Biochemist: A lone cysteine sits in a helix at this site on the DUF5678 domain-containing protein from an unclassified Leptolyngbya.

The target reads: MSVSQERLNYPSAEVLAYMEQQAEEFEKMRSQLVKTHLGQYVWFESGQVLDADKDFEALAIRVCQEDENRPLFIKKVLLQDPHLIVRTPFR

The starting nanobody reads: QVQLQESGGGLVQAGGSLRLSCAVSGIIFSEAFLYWYRQAPGKQRELVAIITRSGTTKYADSAKGRFTISRDNTKNTVYLQMDNLKPEDTAVYYCNAFYESLKYWGQGTQVTVSS

Here is the predicted structure of the unmutated complex.
């Protein structure tokens, strides 16, 4: 039995932790980010906005050209994230 | 387990055509941005073409007018039609998918254009 297929293109625990950390850091900075980037998508890493655009597709095109292998945290800057109606543990 | 498998590469004479295919599994294909990159020996990997979720396409200057990227969401496959090929198009061509903030790469397919 080989484990090679699980290692080809599967997010590691390190990648998932990175994304969670960026989400936490984004939240800490939300009040400042809305002063400069309200309504924009930001490529955000460790307290810094690396690139931004109001158009998600335009930003995604640029960001995907930059670094082939690292995780990319992209989030729209709003005063408050849209409210989720229901979160189920099965989804 | 995200997998990208390129096919369709080979040897072709200058002026000829090839169609590359990349079959993708393990993601919701319709939600991905799809890319073709290439890398010639001793050179940096370079973008060739992009197709977005909405079907908008963009091309590198070297490909414009000769290459066409397309996608078939029912077959989870992205294509690169390459026409009027030149020796300088010789490279390994890589499929890439950007999905949920991560980039996923295929292993590449060799294209060789002889004069």
């Amino acid at each position: 039995m080989s484990v090679s297929q699980e290692r080809l293109n599967y997010p590691s625990a390190e990648v998932l932790a990175y994304m969670e950390q960026q989400a936490e850091e984004f939240e800490k900075m939300r009040s400042q980010l809305v002063k400069t980037h309200l309504g924009q998508y930001v490529w955000f890493e460790s307290g810094q906005v690396l690139d931004a655009d109001k158009d998600f597709e335009a930003l995604a095109i640029r960001v995907c050209q930059e670094d082939e292998n690292r995780p990319l945290f992209i989030k729209k800057v709003l005063l408050q994230d849209p409210h989720l109606i229901v979160r189920t543990p099965f989804r | 387990q995200v997998q990208l498998q390129e096919s369709g590469g080979g040897l072709v004479q200058a002026g000829g055509s090839l169609r590359l295919s990349c079959a993708v599994s393990g993601i919701i294909f319709s939600e991905a941005f799809l890319y073709w990159y290439r890398q010639a020996p001793g050179k940096q990997r370079e973008l060739v073409a992009i197709i977005t979720r909405s079907g908008t396409t963009k091309y590198a200057d070297s490909a414009k007018g000769r290459f066409t990227i397309s996608r078939d969401n029912t077959k989870n496959t992205v294509y690169l039609q390459m026409d009027n090929l030149k020796p300088e198009d010789t490279a390994v061509y890589y499929c890439n998918a950007f999905y949920e903030s991560l980039k996923y790469w295929g292993q590449g397919t060799q294209v060789t254009v002889s004069s």

How do they meet?

Structural biologist: Every structure and binding change here is computed, not measured. Numbering each chain sequentially, nanobody Tyr35 rests on that cysteine, target Cys64. CDR1 and CDR2 lie along its helix, while CDR3 reaches nearby loops and a strand.

Biochemist: Take the nanobody substitutions p.Ser54Asn and p.Lys103Phe. Ser54 in CDR2 hydrogen-bonds to target Glu57; Lys103 in CDR3 bonds to the target's Asp67 backbone and touches its Glu68 and Leu72. What happens?

Structural biologist: Computed binding goes down, so the starting design remains the incumbent, our best so far. No reliable pose emerges. Phenylalanine's side chain cannot hydrogen-bond, but either substitution could be responsible.

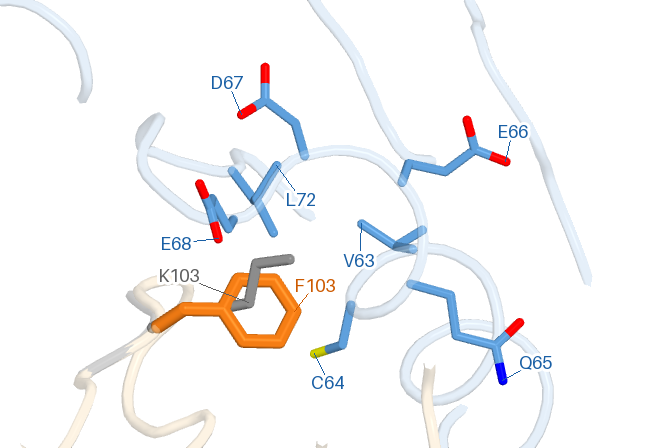
Nanobody p.Lys103Phe is overlaid on the earlier pose near target Asp67, Glu68 and Leu72, with the old side chain gray, the new orange and the target blue. These views use one predicted model apiece and draw its polar contacts as dashes; some don't hold up in repeat predictions, and the text doesn't count them.

Biochemist: What about p.Thr56Ser with p.Phe98Arg? Thr56 in CDR2 grazes target Glu57, and Phe98 in CDR3 lies against target Cys64 and Ile74.

Structural biologist: That mutant is inferior by the score, and its placement is uncertain. A charge may be unwelcome on that nonpolar patch, though the arginine isn't tested alone.

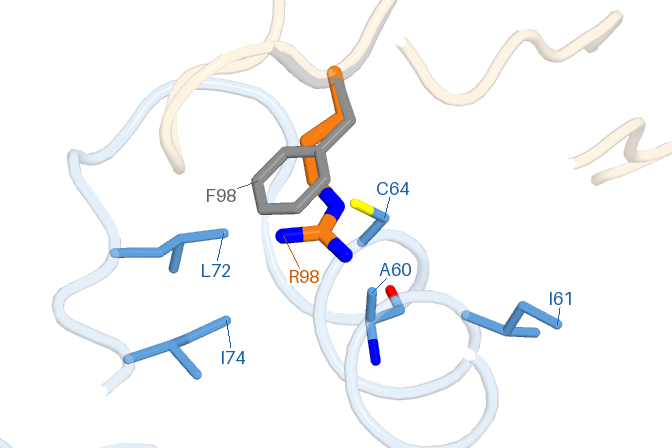
Nanobody p.Phe98Arg is overlaid on the earlier pose beside target Cys64 and Ile74.

Biochemist: And p.Phe98Ile alone, replacing the same ring?

Structural biologist: Computed binding is about level, and the incumbent stays. The pose shifts, Ile98 meets target Leu72, and nanobody Trp105 loses its backbone hydrogen bond to target Asn9. Another hydrophobic side chain apparently suffices in this setting.

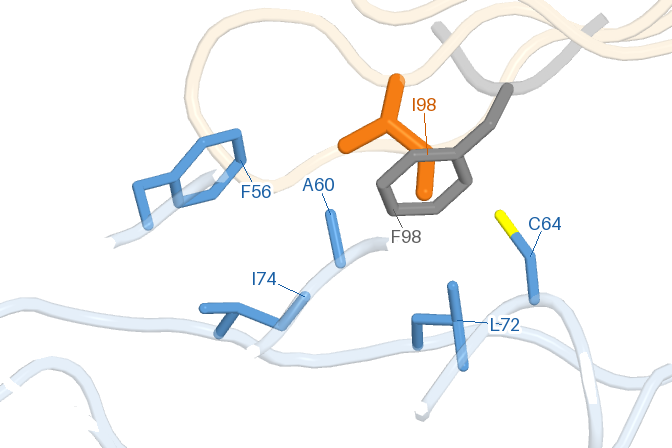
Nanobody p.Phe98Ile appears with target Cys64, Leu72 and Ile74.

Biochemist: Consider p.Thr57Ile with p.Ser101Leu. Thr57 in CDR2 has no persistent contact, while Ser101 in CDR3 just brushes target Met19, Leu72 and Ile74.

Structural biologist: The pair is expected to enhance affinity, and both enter the incumbent. Leu101 settles against target Phe56 and Ile74, while Ile57 still lacks a steady partner. Leucine filling a hydrophobic space is the likelier explanation, but the two effects aren't separated.

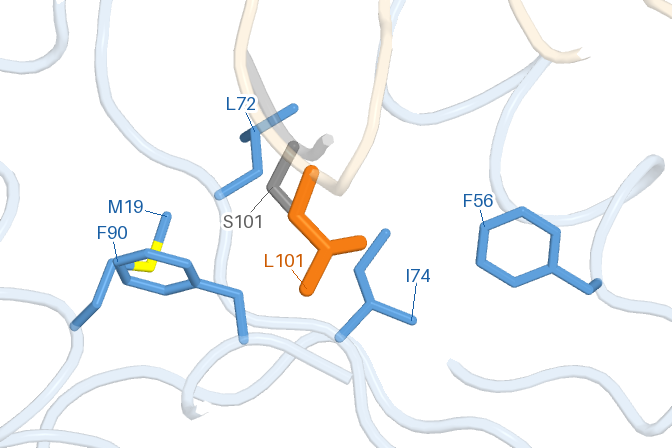
Nanobody p.Ser101Leu is shown among target Met19, Phe56 and Ile74.

Biochemist: How does p.Lys58His fare? That CDR2 lysine now only skims target Ile61 and Gln65.

Structural biologist: Computed binding goes up, making this the incumbent. His58 lies against both residues and hydrogen-bonds to Gln65. Nanobody Tyr37 and Lys103 gain bonds to the target backbone at Gln65 and Val63, respectively, and Phe98 also reaches Val63, although Lys103 leaves target Cys64. The compact polar ring probably seats better on the helix than flexible lysine.

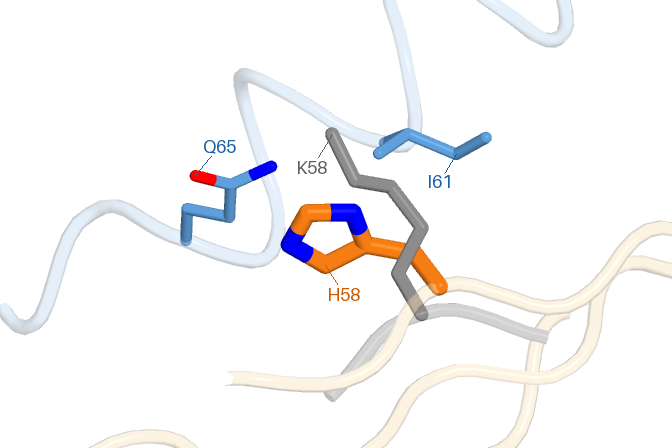
Nanobody p.Lys58His faces target Ile61 and Gln65.

Biochemist: Phe33 in CDR1 covers target Phe56, Glu57 and Ala60. What does p.Phe33His do?

Structural biologist: It is expected to reduce affinity sharply. His33 keeps the first two contacts but loses Ala60, and the pose shifts. Nanobody Tyr37 loses its new bond, Arg53 leaves target Phe56, and Phe98 trades target Ala60 for Phe56. This stretch of helix seems to suit a larger, nonpolar ring.

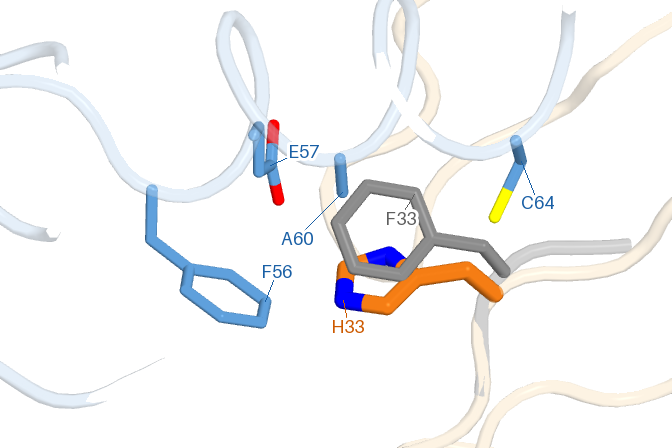
Nanobody p.Phe33His is drawn with target Phe56, Glu57 and Ala60.

Biochemist: Suppose that same ring changes through p.Phe33Leu, alongside p.Leu101Ile, where the leucine touches target Ile74.

Structural biologist: The mutant is far inferior by the score, with no dependable pose to inspect. Both substitutions stay hydrophobic, which suggests that shape matters at one or both positions.

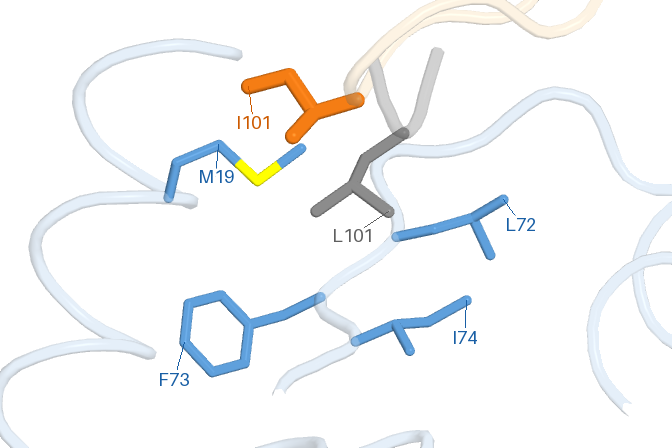
Nanobody p.Leu101Ile is overlaid on the earlier pose near target Met19, Leu72 and Ile74.

Biochemist: The incumbent's Phe98 contacts target Ala60, Val63, Cys64 and Leu72. What about p.Phe98Leu?

Structural biologist: Computed binding goes down, so phenylalanine stays. Of those partners, Leu98 retains only Cys64, presumably because it cannot span what the ring covers in this pose.

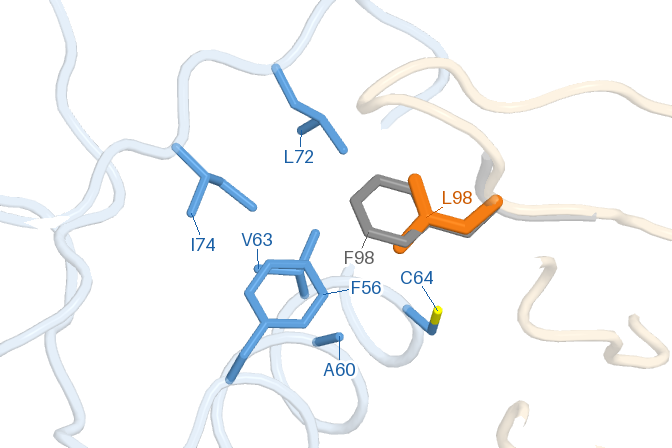
Nanobody p.Phe98Leu appears beside target Ala60, Val63, Cys64 and Leu72.

Biochemist: And p.Tyr35Met with p.Arg53Pro? Tyr35 in CDR1 sits on target Cys64, and Arg53 in CDR2 leans on target Phe56.

Structural biologist: This mutant is superior by the score and becomes the incumbent. Met35 keeps the cysteine contact, while Pro53 merely grazes target Glu57. The pose shifts, costing nanobody Tyr37 its bond to target Gln65, and Phe98 its contacts with target Ala60 and Val63. The contacts don't explain the gain; proline might stiffen the loop, or methionine might fit more easily.

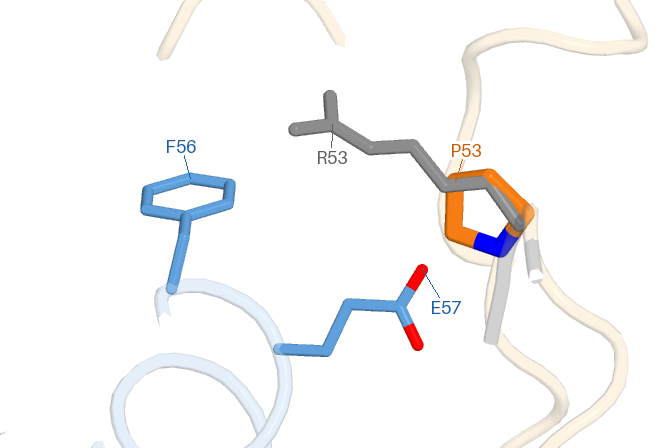
Nanobody p.Arg53Pro is shown near target Phe56 and Glu57.

Biochemist: What follows from p.Ser54Thr with p.Phe98Glu? Ser54 bonds to target Glu57 through both backbone and side chain, and Phe98 now rests on target Leu72.

Structural biologist: They are expected to reduce affinity. Thr54 preserves both bonds, but Glu98 scarcely reaches target Cys64 and Leu72, although nanobody Lys103 picks up the latter. As with arginine, I suspect charge in a nonpolar place, without excluding the companion substitution.

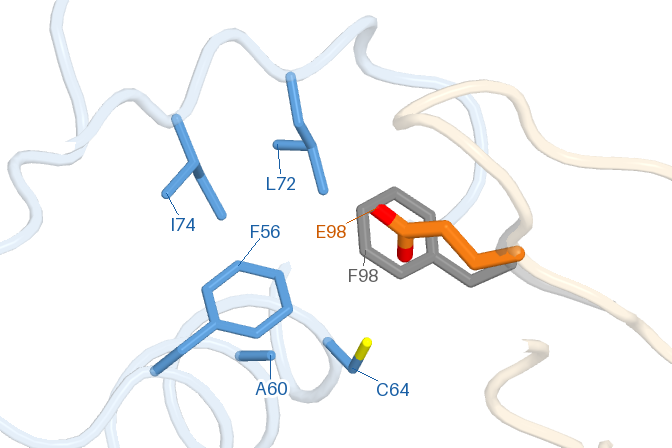
Nanobody p.Phe98Glu is drawn with target Cys64 and Leu72.

Biochemist: Take p.Ser54Asn, at that same serine, with p.Tyr104Pro. Tyr104 in CDR3 lies against target Asn9.

Structural biologist: Computed binding goes down steeply. Asn54 keeps both bonds to target Glu57, whereas Pro104 leaves Asn9 and only brushes target Leu8. Nanobody Lys103 loses a bond to the target's Glu68 backbone, though Phe98 gains target Ala60 and Ile74. Proline may distort CDR3, but asparagine has now appeared in two unfavorable pairs and may contribute.

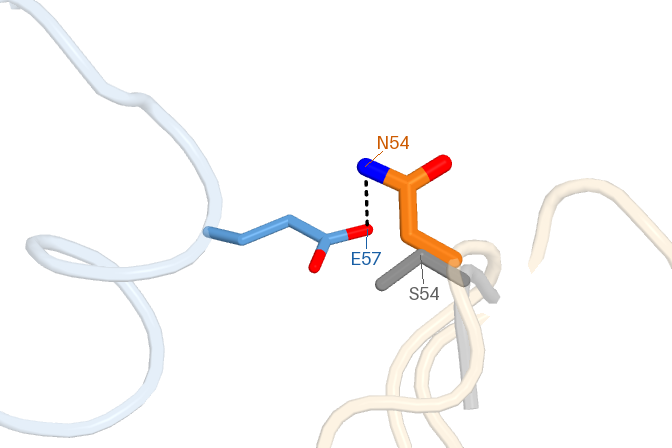
Nanobody p.Ser54Asn sits beside target Glu57.

Biochemist: How about p.Phe33Tyr with p.Ser54Ile? Both original residues meet target Glu57, and the ring also covers target Phe56 and Ala60.

Structural biologist: By the score, that is far inferior. Tyr33 keeps the ring's contacts, while Ile54 touches Glu57 without either hydrogen bond. Nanobody Thr56 bonds to that glutamate instead, and Lys103 loses its bond to target Glu68. Losing serine's bonds plausibly hurts, as might tyrosine's added hydroxyl.

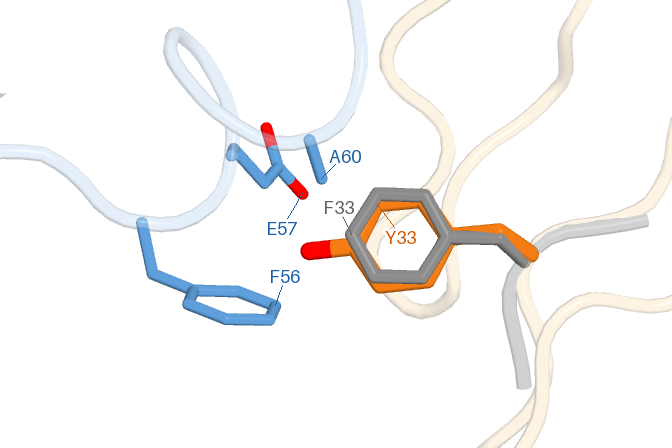
Nanobody p.Phe33Tyr faces target Phe56, Glu57 and Ala60.

Biochemist: What does p.Leu101Ile do alone? The incumbent's leucine nestles against target Met19 and Ile74.

Structural biologist: It is expected to reduce affinity greatly. Ile101 only skims those residues and target Leu72. Nanobody Phe98 gains Ile74, but Tyr104 loses its packing and Trp105 its backbone bond at target Asn9. Branching nearer the backbone probably spoils the fit and unsettles the neighboring residues.

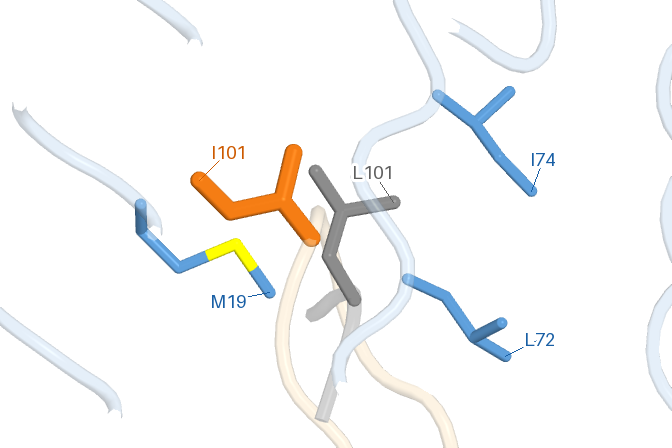
Nanobody p.Leu101Ile appears among target Met19, Leu72 and Ile74.

Biochemist: And p.Leu101Gln at that position, together with p.Ile50Asn? Ile50 in CDR2 contacts target Ile61.

Structural biologist: Computed binding goes down a long way. Gln101 still touches target Met19 and bonds to the target's Ile74 backbone, while Asn50 hardly reaches Ile61. The new bond apparently cannot repay the lost hydrophobic packing, though each substitution's share is unknown.

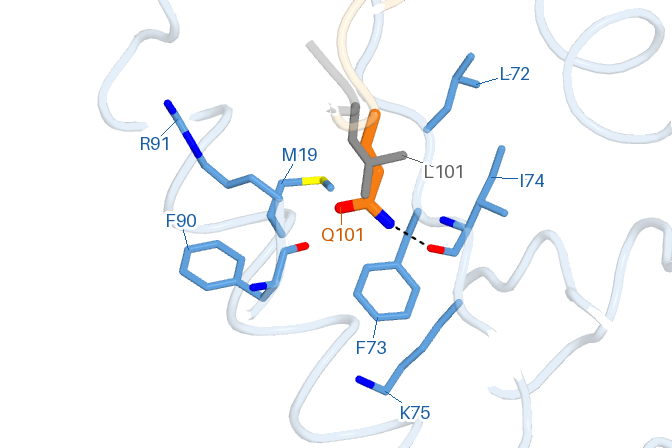
Nanobody p.Leu101Gln is shown with target Met19 and Ile74.

Biochemist: What if p.Phe33Tyr accompanies p.Leu101Ile, changing the ring on the target helix and the leucine on target Met19 and Ile74?

Structural biologist: The combination is far inferior by the score. Tyr33 retains the ring's partners; Ile101 touches Met19 and forms a backbone-to-backbone bond with target Leu72. Nanobody His58 and Lys103 lose their bonds to target Gln65 and Glu68, respectively. Isoleucine alone is already costly, so this says little about tyrosine.

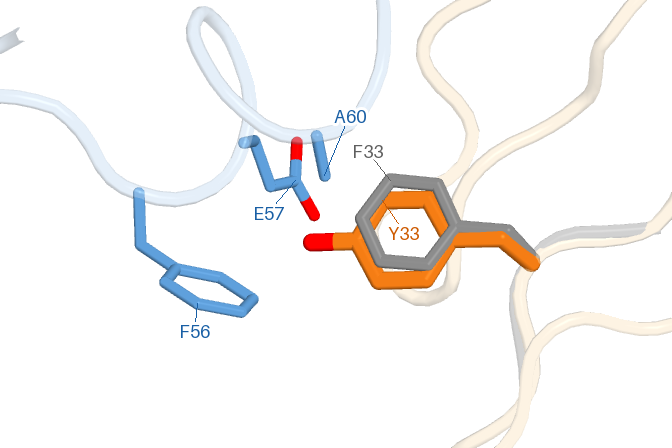
Nanobody p.Phe33Tyr is drawn near target Phe56, Glu57 and Ala60, with the old binder overlaid on the new pose.

Biochemist: How does p.Phe98Leu fare in this incumbent, where the ring rests on target Leu72?

Structural biologist: Predicted affinity is essentially unchanged, and the incumbent stays. Leu98 only grazes target Cys64. The same substitution is unfavorable in the earlier pose, where the ring is more widely engaged, so there is probably less to lose now.

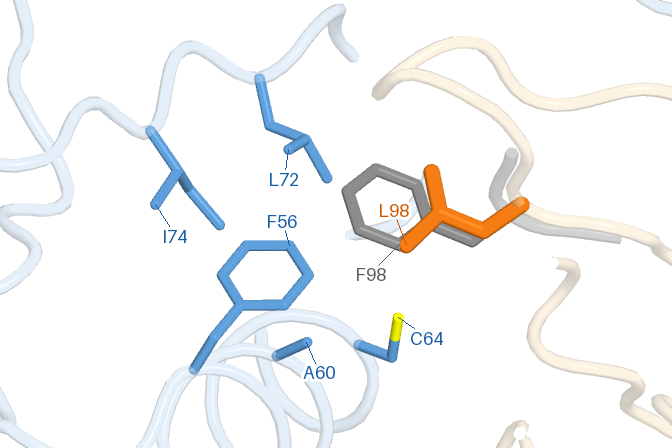
Nanobody p.Phe98Leu sits near target Cys64 and Leu72.

Biochemist: Consider p.Thr56Ile with p.Tyr104Leu. Thr56 lightly touches target Glu57 and Ile61, and Tyr104 leans on target Asn9.

Structural biologist: They are comparable to the incumbent by the score, and neither is kept. Ile56 remains peripheral, Leu104 just brushes Asn9, and nanobody Leu101 loses target Met19. The tyrosine ring seems dispensable, which fits the idea that proline there disturbs the backbone.

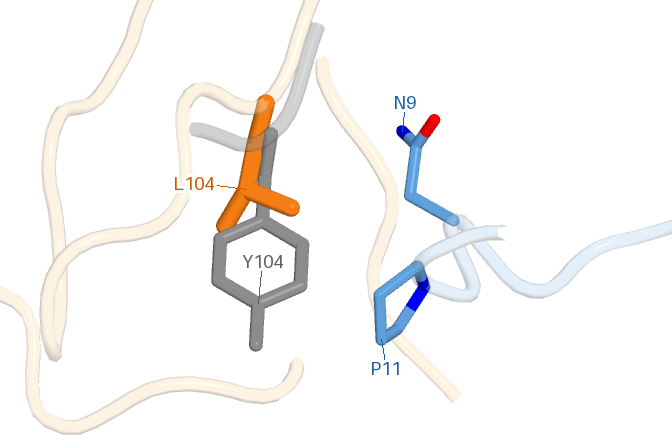
Nanobody p.Tyr104Leu appears with target Asn9 and Pro11.

Biochemist: What about p.Ser54Asp, at the serine that bonds to target Glu57?

Structural biologist: Computed binding goes down. Asp54 keeps the backbone bond and lies against the glutamate, but the side-chain bond is gone. Two negative charges now sit close together and likely repel.

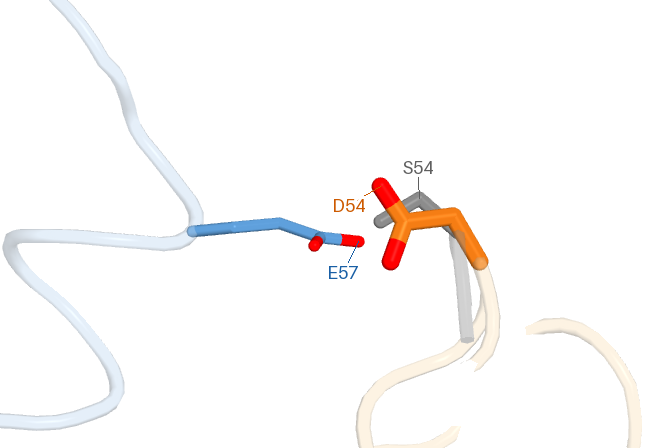
Nanobody p.Ser54Asp is shown beside target Glu57.

Biochemist: Which design comes out best overall?

Structural biologist: The one carrying p.Tyr35Met, p.Arg53Pro, p.Thr57Ile, p.Lys58His and p.Ser101Leu. It is far superior to the start by the score, with a confidently predicted interface.

Its sequence is: QVQLQESGGGLVQAGGSLRLSCAVSGIIFSEAFLMWYRQAPGKQRELVAIITPSGTIHYADSAKGRFTISRDNTKNTVYLQMDNLKPEDTAVYYCNAFYELLKYWGQGTQVTVSS

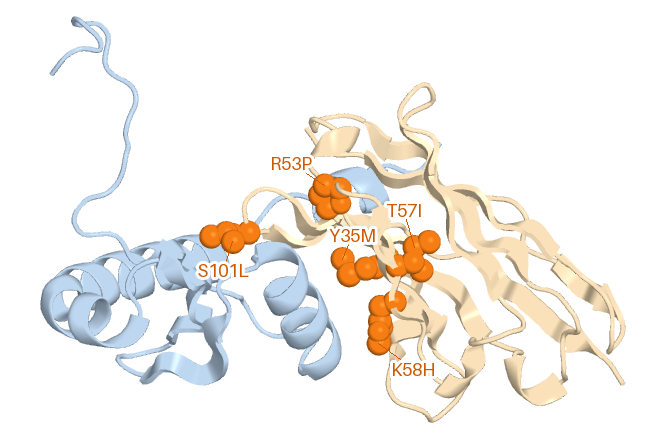
The whole final complex shows the target in pale blue and the nanobody in pale orange, with side chains that differ from the start as orange spheres.

Biochemist: So what does this target want from a binder?

Structural biologist: Along the helix, the predictions favor a nonpolar aromatic ring, nanobody Phe33, over target Phe56, Glu57 and Ala60; a small neutral hydrogen-bond donor, Ser54, beside target Glu57; and a compact polar ring, His58, at target Ile61 and Gln65. Hydrophobic Ile50 and Met35 cover target Ile61 and Cys64, though neither is tested alone.

In CDR3, they favor leucine specifically at 101, against target Met19 and Ile74, and a hydrophobic residue at 98, whose preferred size depends on the pose. Around the edge, nanobody Trp105 bonds through its backbone to target Asn9, while target Glu68 receives a backbone bond from Lys103 and a salt bridge from framework Arg45.

The predictions disfavor histidine at nanobody position 33, isoleucine at 101 and negative charge at 54. Less certainly, because the evidence comes from paired substitutions, they also argue against charge at 98, proline at 104 and polar replacements at 50 and 101.